The target is a DUF2283 domain-containing protein from Actinomycetota.

Target sequence: MSLRAGPYTFNHVTYDGPSDVLYAAIASPGAAAERRPTPEAHVLRFDSRGRFAGIILVSPREQLEREGGVFISLPDGSRARVQGFDRLLGDTNEY

Starting antibody Fv, numbered sequentially along each chain: VH: QVQLQQSGAELVRPGTSVKISCKASGYTFTDYGFGWVKQRPGHGLEWIGDILALIGYANYNEKFKGKATLTADTSSSTAYMQLSSLTSEDSAVYFCATWYEGNLYWGQGTTLTVSS VL: DIQMTQSSSSFSVSLGDRTTITCKASEDIDDDVAWFQQKPGNAPRLLISGADELATGVPSRFSGSGSGKDYTLSITSLQTEDVATYYCQQSFSDTYTFGGGTKLEIK

Predicted complex (target, then binder):
Amino acid sequence: MSLRAGPYTFNHVTYDGPSDVLYAAIASPGAAAERRPTPEAHVLRFDSRGRFAGIILVSPREQLEREGGVFISLPDGSRARVQGFDRLLGDTNEY
Amino acid sequence: QVQLQQSGAELVRPGTSVKISCKASGYTFTDYGFGWVKQRPGHGLEWIGDILALIGYANYNEKFKGKATLTADTSSSTAYMQLSSLTSEDSAVYFCATWYEGNLYWGQGTTLTVSS
Amino acid sequence: DIQMTQSSSSFSVSLGDRTTITCKASEDIDDDVAWFQQKPGNAPRLLISGADELATGVPSRFSGSGSGKDYTLSITSLQTEDVATYYCQQSFSDTYTFGGGTKLEIK
Repeated sequence: MSLRAGPYTFNHVTYDGPSDVLYAAIASPGAAAERRPTPEAHVLRFDSRGRFAGIILVSPREQLEREGGVFISLPDGSRARVQGFDRLLGDTNEY
Repeated sequence: QVQLQQSGAELVRPGTSVKISCKASGYTFTDYGFGWVKQRPGHGLEWIGDILALIGYANYNEKFKGKATLTADTSSSTAYMQLSSLTSEDSAVYFCATWYEGNLYWGQGTTLTVSS
Repeated sequence: DIQMTQSSSSFSVSLGDRTTITCKASEDIDDDVAWFQQKPGNAPRLLISGADELATGVPSRFSGSGSGKDYTLSITSLQTEDVATYYCQQSFSDTYTFGGGTKLEIK
């Protein structure tokens, strides 16, 4: 399962439904030395070499229901829609 | 210049709570996260957790869940750590730290003594 | 949690010598290792990030290496100001952990 936002593809995705928190990493899970907030109240994760490594989406289901999409400001400051979260919810709900 | 100023030493009794502060200056407090580290005399370093002041998001070492509560006050540029149900095992020096522009800045440390 | 083990708690080295400090992770941590120096009464100081990237202002006699589970900090041409305790730290998982520390002393 993967998510996309702007030029980034997150190949390692974990969603905690009860808490409504999603963890997504570009290359490997947990590669994060630093966390920074976004205006959407999400989290950017950077690895020990300072490279962008992943995101934490805080309450993405709540945002999707409220705003019609999940959005995050990327490291370059651009705002992106997160793609693939709807499909992830559909897969988990079907089972 | 970036500075982190921690609150002074504390001497407290077991079973009580304490709140340690870390006041930031010289940069935009809300752009960066704050970490907390415990060091017991003669022991190593333990990461307690960190907080993103802008959004109130805290991440904890599982060992410290229920012991430590991290908060921040953006209006005063101050991060806080509350330690509850104190025991002698909580006696330590506690440091706050923040990343800023590729470097790590530390507070001076706060010594907590829990005396039975 | 990922355990970080520094097998030596202390050792003595002569001035000018080369020394290495080792750190072993309980699982592969993909080079997400930092090394810190701490002198008595002071906060820790970042030396190395990403297993081998020297932090700004750190002398070039310090270097880091390793991969997988096994990492080292090397100090060449040991100087008196290098007397300190050294810690490794992993940031591969969301629960960061430190090694137990290695105290470096002058013979």

Every structure and binding outcome described here is a computational prediction, not a measurement.

The first design makes the heavy-chain substitution Trp99Arg in CDR-H3, where the tryptophan packs against target Glu34. In this variant, the predicted bond with the target is stronger than in the starting antibody, and it becomes the reference, the design on which later ones are built and judged. Arginine also lies against Glu34. Its positive charge may suit that acidic neighbour, although no salt bridge appears.

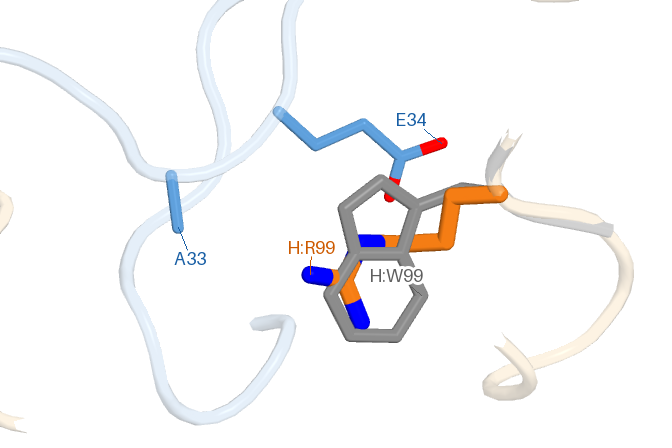
Heavy-chain Trp99Arg beside target Ala33 and Glu34, with the old side chain gray, the new one orange and target residues blue. Throughout, dashed lines are the polar contacts of just the one model drawn; the text follows the consensus of the predictions, so the two can differ.

The second design combines heavy-chain Tyr57Phe with light-chain Tyr96Gln. Tyr57, in CDR-H2, rests on target Val43, Ile56 and Val58, while Tyr96, in CDR-L3, hydrogen-bonds to target Arg35 and the Ala32 backbone. The predicted verdict is a gain, and both substitutions enter the reference. Phe57 adds target Val21 to its contacts, and Gln96 keeps the Ala32 bond but gives up Arg35. A ring without a hydroxyl plausibly suits this hydrophobic strand surface, though either substitution could be responsible.

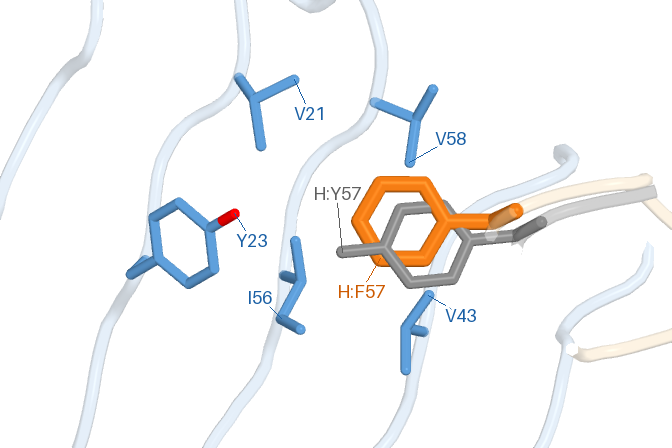
Heavy-chain Tyr57Phe with target Val21, Tyr23, Val43, Ile56 and Val58.

The third design makes heavy-chain Phe57Tyr with light-chain Asp32Leu and Gln96Leu. Phe57 covers the hydrophobic patch, Asp32 in CDR-L1 hydrogen-bonds to target Ser48 near the like-charged Asp47, and Gln96 holds the target Ala32 backbone. This variant is predicted to bind far less tightly than the reference. Tyr57 shifts toward target Val21 and Tyr23, and neither leucine side chain can hydrogen-bond. Losing those polar anchors probably outweighs any relief of charge repulsion.

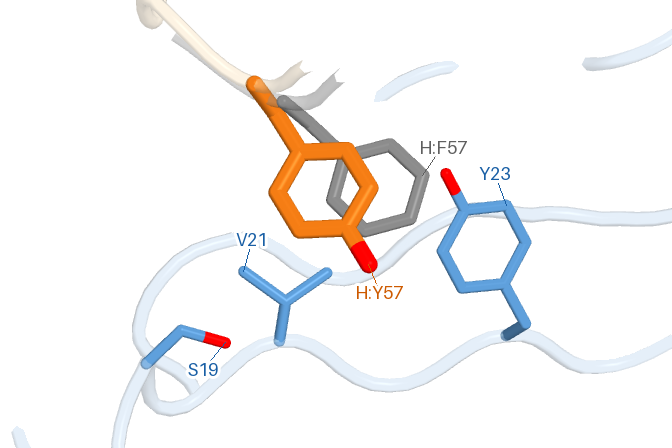
Heavy-chain Phe57Tyr near target Ser19, Val21 and Tyr23, with the old binder laid onto the new pose.

The fourth design pairs heavy-chain Gly33Ser and Leu52Val. Gly33, in CDR-H1, only grazes target Arg35, whereas Leu52, in CDR-H2, spans target Arg35, Arg36, Pro37 and Val43. Modelled binding is stronger than in the reference, so both are carried forward. Ser33 packs on Arg35 and hydrogen-bonds to its backbone, while Val52 retains Pro37 and Val43. The shorter valine may leave room for serine to grip the strand.

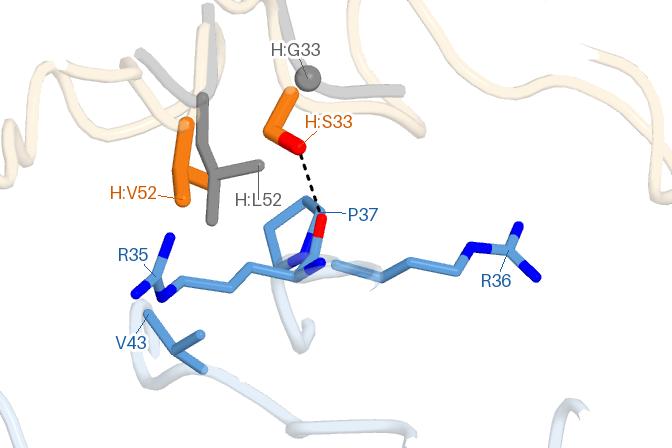
Heavy-chain Leu52Val and Gly33Ser with target Arg35, Arg36, Pro37 and Val43.

The fifth design introduces heavy-chain Asp31Lys and Val52Asp. Asp31 brushes target Arg36 and Pro37, and Val52 sits on Pro37 and Val43. The computed verdict is a large loss. The complex cannot be placed reliably, so its contacts offer no explanation. Lysine near an arginine and a carboxylate against a hydrophobic surface are both plausible liabilities.

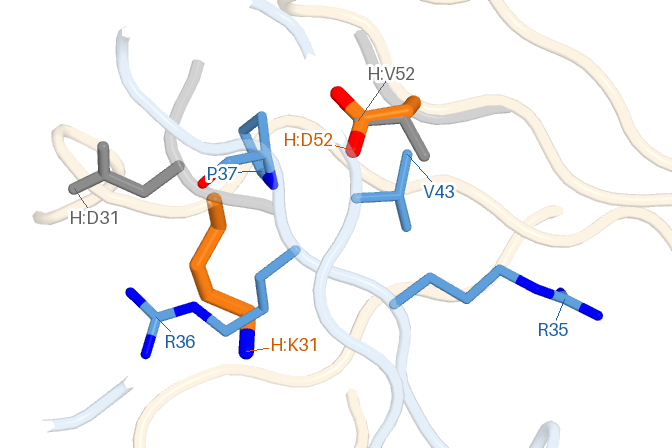
Heavy-chain Val52Asp and Asp31Lys near target Arg35, Arg36, Pro37 and Val43, with the variant laid onto the earlier pose.

The sixth design makes light-chain Val33Leu, Ser49Tyr and Ser91Thr. Val33 and the framework residue Ser49 skim target Ser48, while Ser91, in CDR-L3, packs on target Ala33 and forms a backbone-to-backbone hydrogen bond with Ala32. This variant is expected to bind about as tightly as the reference, which stands. All three positions keep their former contacts, suggesting that the extra bulk finds little to engage.

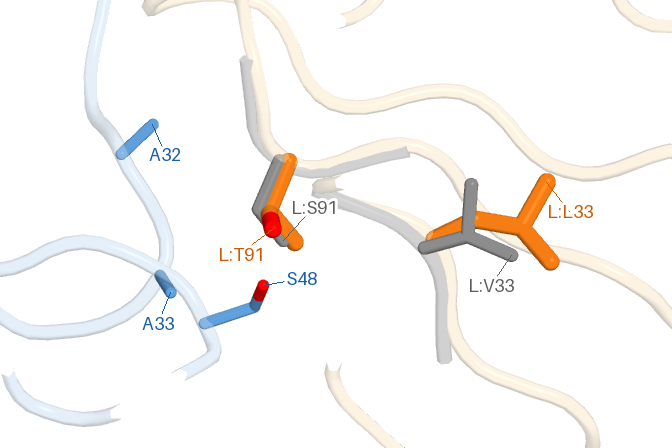
Light-chain Ser91Thr and Val33Leu near target Ala32, Ala33 and Ser48.

The seventh design combines heavy-chain Arg99Trp and Tyr100Gln with light-chain Ser91Leu. Arg99 lies on target Glu34, Tyr100 has no lasting contact, and Ser91 meets target Ala32 and Ala33. The predicted bond is stronger, and this design becomes the reference. Trp99 covers Ala33 and Glu34, Gln100 grazes Glu34, and Leu91 preserves the serine's contacts. Heavy-chain Asn59 and Glu101 also gain hydrogen bonds to target Tyr23 and Glu34, respectively. Since arginine earlier outperformed tryptophan, the best choice at position 99 seems to depend on its surroundings, and no single substitution can be credited.

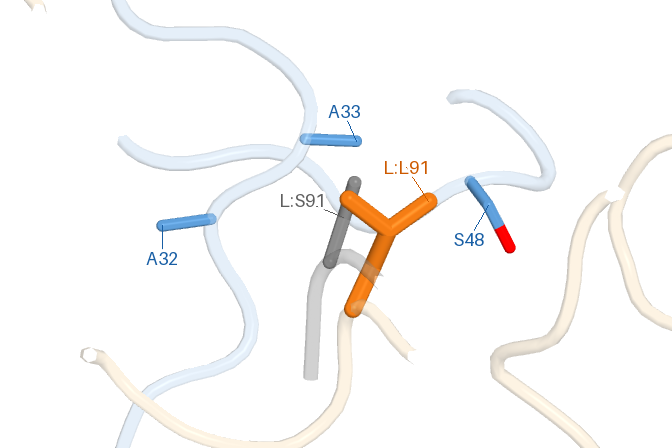
Light-chain Ser91Leu with target Ala32, Ala33 and Ser48.

The eighth design makes light-chain Phe92Tyr. This CDR-L3 phenylalanine packs on target Ser28 and Pro29, and its backbone bonds to Gly30 and Ala31. The predicted verdict is neutral, leaving the reference unchanged. Tyrosine keeps the packing and the Gly30 bond, so the shared ring probably matters more than the hydroxyl. Heavy-chain Glu101 loses a salt bridge to target Arg36 without evident net cost.

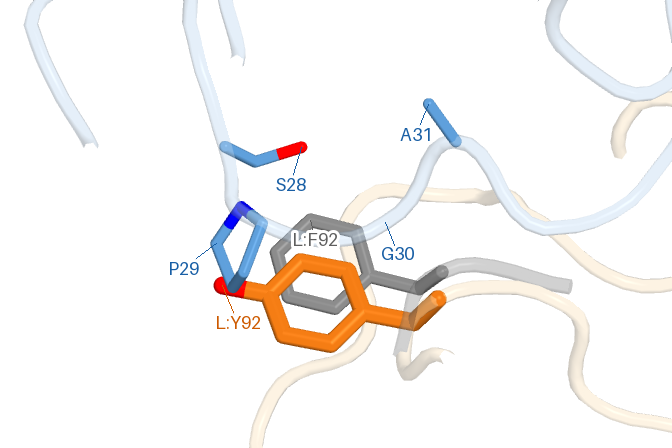
Light-chain Phe92Tyr with target Ser28, Pro29, Gly30 and Ala31.

The ninth design joins heavy-chain Asp31Glu to light-chain Val33Leu and Phe92Tyr. Asp31 lies at the edge of target Arg36 and Pro37, Val33 at the edge of Ser48, and Phe92 along the Ser28 to Ala31 loop. The variant is predicted to bind about as tightly as the reference and is not adopted. Glu31 and Leu33 remain peripheral and Tyr92 reproduces the loop contacts, as might be expected of conservative substitutions.

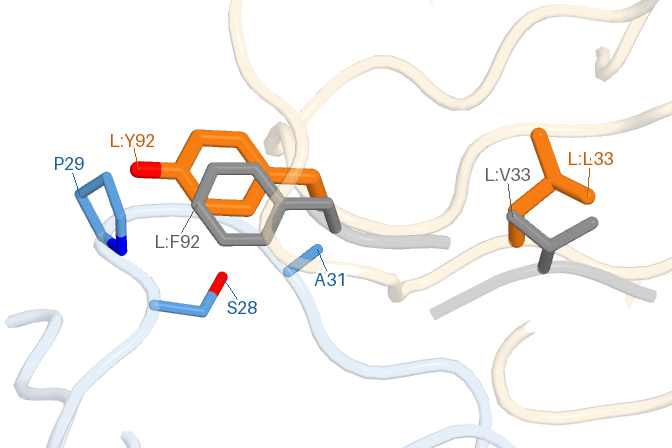
Light-chain Phe92Tyr and Val33Leu near target Ser28, Pro29 and Ala31.

The tenth design makes heavy-chain Asp31Tyr and Ser33Asp. Asp31 is near target Arg36 and Pro37, and Ser33 bonds to the target Arg35 backbone through both its side chain and its own backbone. Predicted binding is much weaker than in the reference. Tyr31 packs on Pro37, but Asp33 loses the backbone-to-backbone bond, and heavy-chain Tyr32 and Glu101 lose their hold on Arg36. The larger residues may push CDR-H1 out of its close fit with the strand.

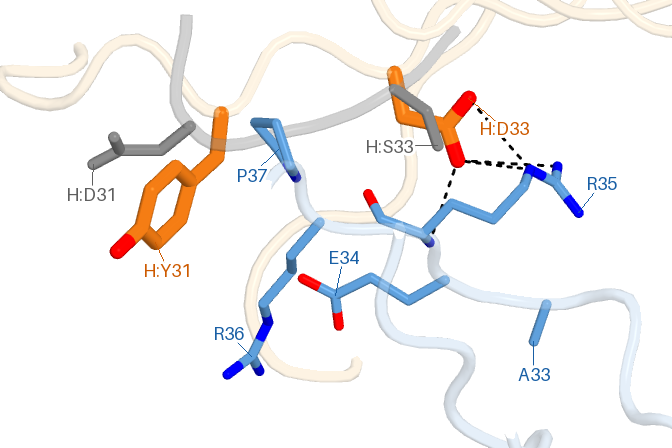
Heavy-chain Ser33Asp and Asp31Tyr along target Ala33 to Pro37.

The eleventh design pairs heavy-chain Phe57Leu and Glu101Lys. Phe57 rests on target Val21, Ile56 and Val58, while Glu101, in CDR-H3, makes a backbone hydrogen bond with target Glu34 and a salt bridge with Arg36. The modelled verdict is a loss. Leu57 hardly reaches the patch, Lys101 keeps only the backbone bond, and heavy-chain Asn59 releases target Tyr23. Reduced hydrophobic coverage and the reversed charge may both contribute.

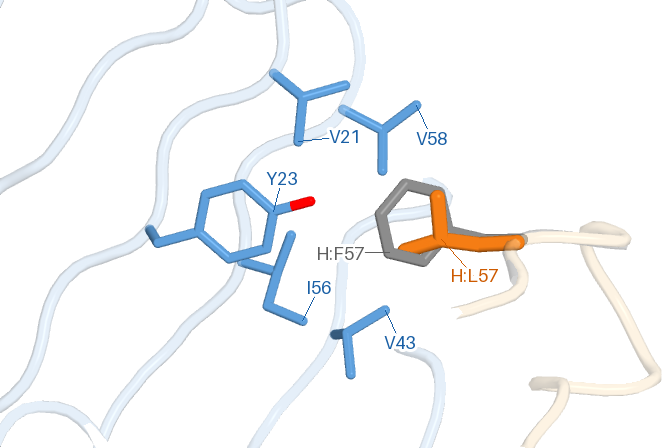
Heavy-chain Phe57Leu with target Val21, Tyr23, Val43, Ile56 and Val58.

The twelfth design combines heavy-chain Trp99Glu with light-chain Asp31Gly. Trp99 covers target Ala33 and Glu34, and this CDR-L1 aspartate forms a salt bridge with target Arg49. The variant is expected to bind far less tightly than the reference. Glu99 touches only Ala33, and Gly31 makes no stable contact. Repulsion from Glu34, which both tryptophan and arginine avoid, may compound the loss of the salt bridge.

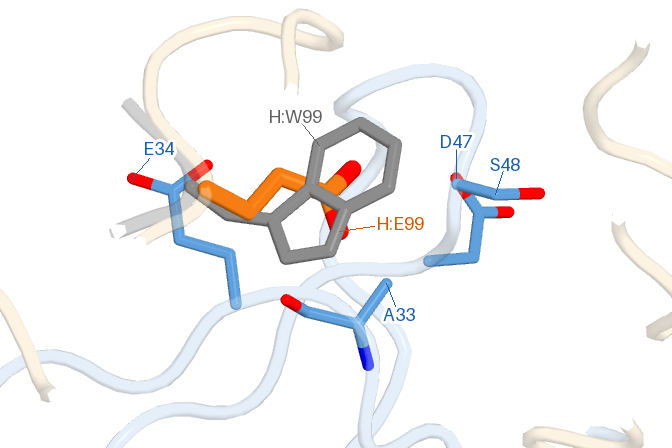
Heavy-chain Trp99Glu with target Ala33, Glu34, Asp47 and Ser48.

The thirteenth design makes heavy-chain Phe34Met and light-chain Phe92Tyr. Phe34 has no steady contact with the target, while Phe92 lines the target's Ser28 to Ala31 loop. The computed bond is about as strong as in the reference, which is retained. Met34 also stays off the interface and Tyr92 keeps the loop contacts, so the target probably meets much the same surface.

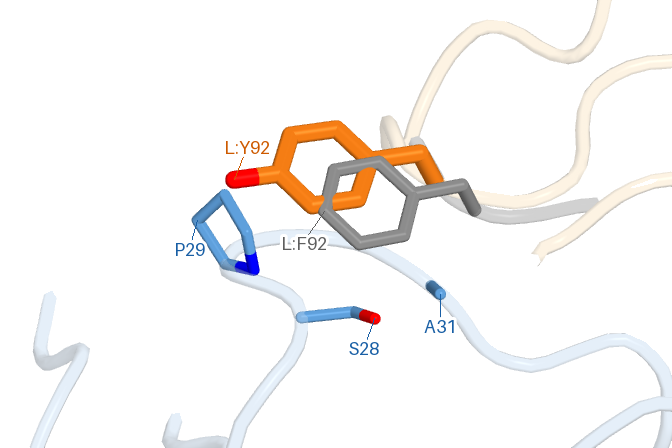
Light-chain Phe92Tyr beside target Ser28, Pro29 and Ala31.

The fourteenth design pairs heavy-chain Asp31Glu, at the fringe of target Arg36 and Pro37, with light-chain Phe92Tyr on the same target loop as before. The predicted verdict is neutral, and neither is kept. The longer Glu31 now forms a salt bridge and a backbone hydrogen bond with Arg36, while Tyr92 lacks the bond to target Ala31. A salt bridge at the rim may earn little because water competes for both charges.

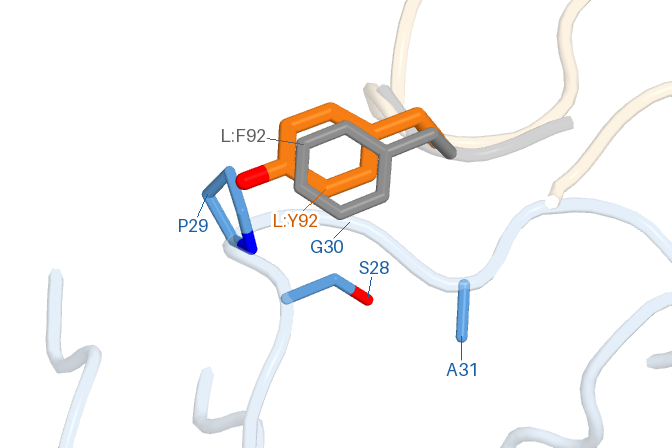
Light-chain Phe92Tyr against target Ser28, Pro29, Gly30 and Ala31.

The fifteenth design isolates light-chain Val33Leu, where valine scarcely meets target Ser48. Taken alone, this variant is expected to bind about as tightly as the reference, which again stands. Leucine makes the same faint contact, suggesting that this side chain contributes little to recognition.

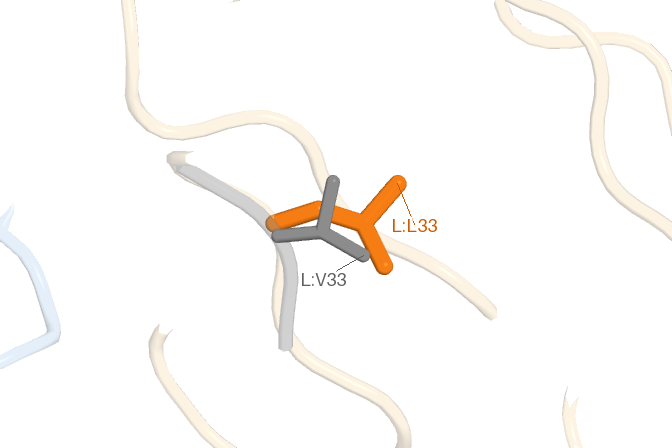
Light-chain Val33Leu, with no target residue close enough to be drawn.

The sixteenth design makes heavy-chain Leu54Ile and Glu101Val with light-chain Asp32Asn. Leu54, in CDR-H2, packs on target Pro37, Glu101 engages target Glu34 and Arg36, and Asp32 hydrogen-bonds to target Ser48. The predicted bond is weaker than in the reference. Ile54 and Asn32 preserve their contacts, but Val101 cannot pair with Arg36. That bridge was lost harmlessly in the eighth design, so other losses may also matter, namely the bonds from heavy-chain Asn59 to target Tyr23 and from light-chain Phe92 to target Gly30.

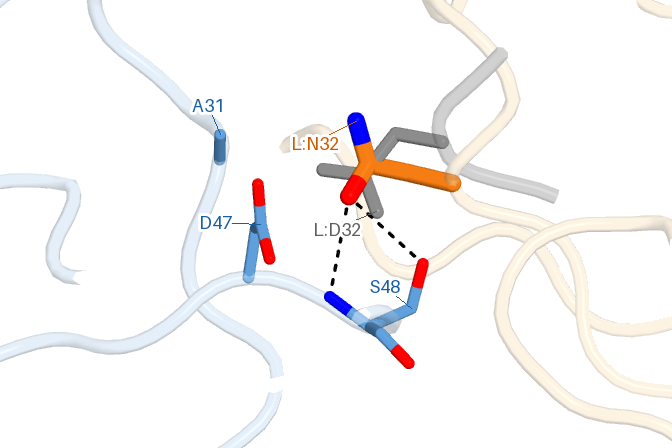
Light-chain Asp32Asn with target Ala31, Asp47 and Ser48.

The seventeenth design combines heavy-chain Asp31Glu, bordering target Arg36 and Pro37, with light-chain Glu53Ile in CDR-L2, where glutamate packs on target Arg49 and pairs with its charge. The computed verdict is neutral, so the reference holds. Glu31 gains a salt bridge to Arg36, while Ile53 keeps only the packing. The changes may cancel, or light-chain Asp31 and Asp52 may already satisfy Arg49.

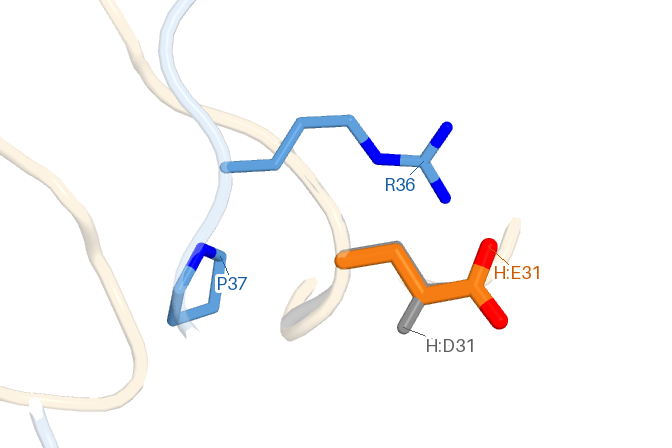
Heavy-chain Asp31Glu with target Arg36 and Pro37.

The eighteenth design makes heavy-chain Val52Leu and Phe57Tyr with light-chain Phe92Tyr. Val52 touches target Pro37 and Val43, Phe57 covers Val21, Ile56 and Val58, and Phe92 follows the Ser28 to Ala31 loop. This variant is predicted to bind less tightly than the reference. Leu52 regains target Arg35 and Arg36, and Tyr92 hydrogen-bonds to Ser28, but Tyr57 contacts only Val43 and Val58, and heavy-chain Asn59 again loses Tyr23. Because Phe92Tyr alone is neutral, the heavy-chain reversions are the likelier cause.

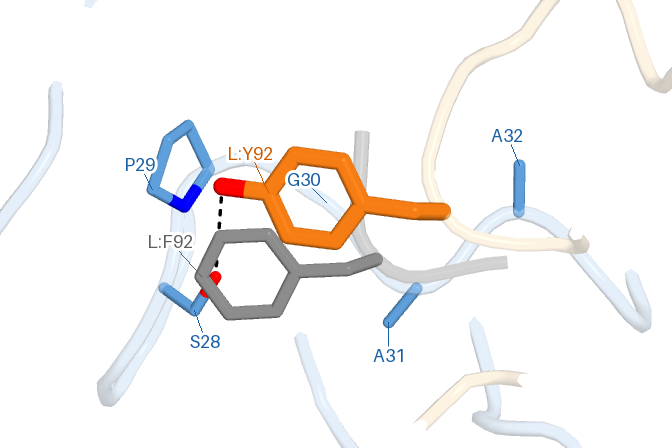
Light-chain Phe92Tyr along target Ser28 to Ala32.

The seventh design is the best overall, with a confidently modelled interface and far stronger predicted binding than the starting antibody. It carries heavy-chain Gly33Ser, Leu52Val, Tyr57Phe and Tyr100Gln, and light-chain Ser91Leu and Tyr96Gln.

Final sequence: VH: QVQLQQSGAELVRPGTSVKISCKASGYTFTDYSFGWVKQRPGHGLEWIGDIVALIGFANYNEKFKGKATLTADTSSSTAYMQLSSLTSEDSAVYFCATWQEGNLYWGQGTTLTVSS VL: DIQMTQSSSSFSVSLGDRTTITCKASEDIDDDVAWFQQKPGNAPRLLISGADELATGVPSRFSGSGSGKDYTLSITSLQTEDVATYYCQQLFSDTQTFGGGTKLEIK

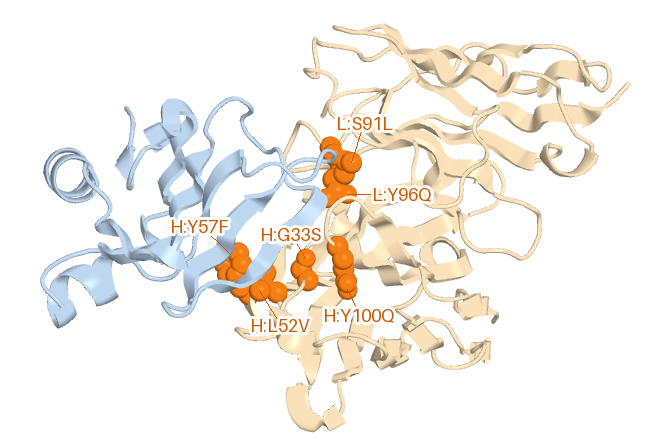
The whole final complex, with the target pale blue, the binder pale orange and the side chains that differ from the start as orange spheres.

For this target, the predictions favor a binder that follows the backbone from Gly30 to Arg35 and covers the adjacent hydrophobic strands. On the heavy chain, that means a small hydrogen-bonding serine at 33 against target Arg35, compact valine at 52 on Pro37 and Val43, and phenylalanine at 57 on Val21, Ile56 and Val58. Asn59 bonds to target Tyr23, and position 99 needs a large, non-acidic side chain beside Glu34. On the light chain, Leu91, an aromatic residue at 92 and Gln96 hold the target's Ser28 to Ala33 stretch, while position 32 offers hydrogen bonds to Ser48. Acidic residues meet the target's arginines: heavy-chain Asp50 and Glu101 pair with Arg35 and Arg36, light-chain Asp94 with Arg45, and light-chain Asp31, Asp52 and Glu53 with Arg49.

The predictions disfavor designs with acids at heavy-chain 33, 52 or 99, tyrosine or leucine at heavy-chain 57, lysine or valine at heavy-chain 101, leucine at light-chain 32 and 96, or glycine at light-chain 31. Each of these warnings comes from combined substitutions, so the individual costs remain uncertain.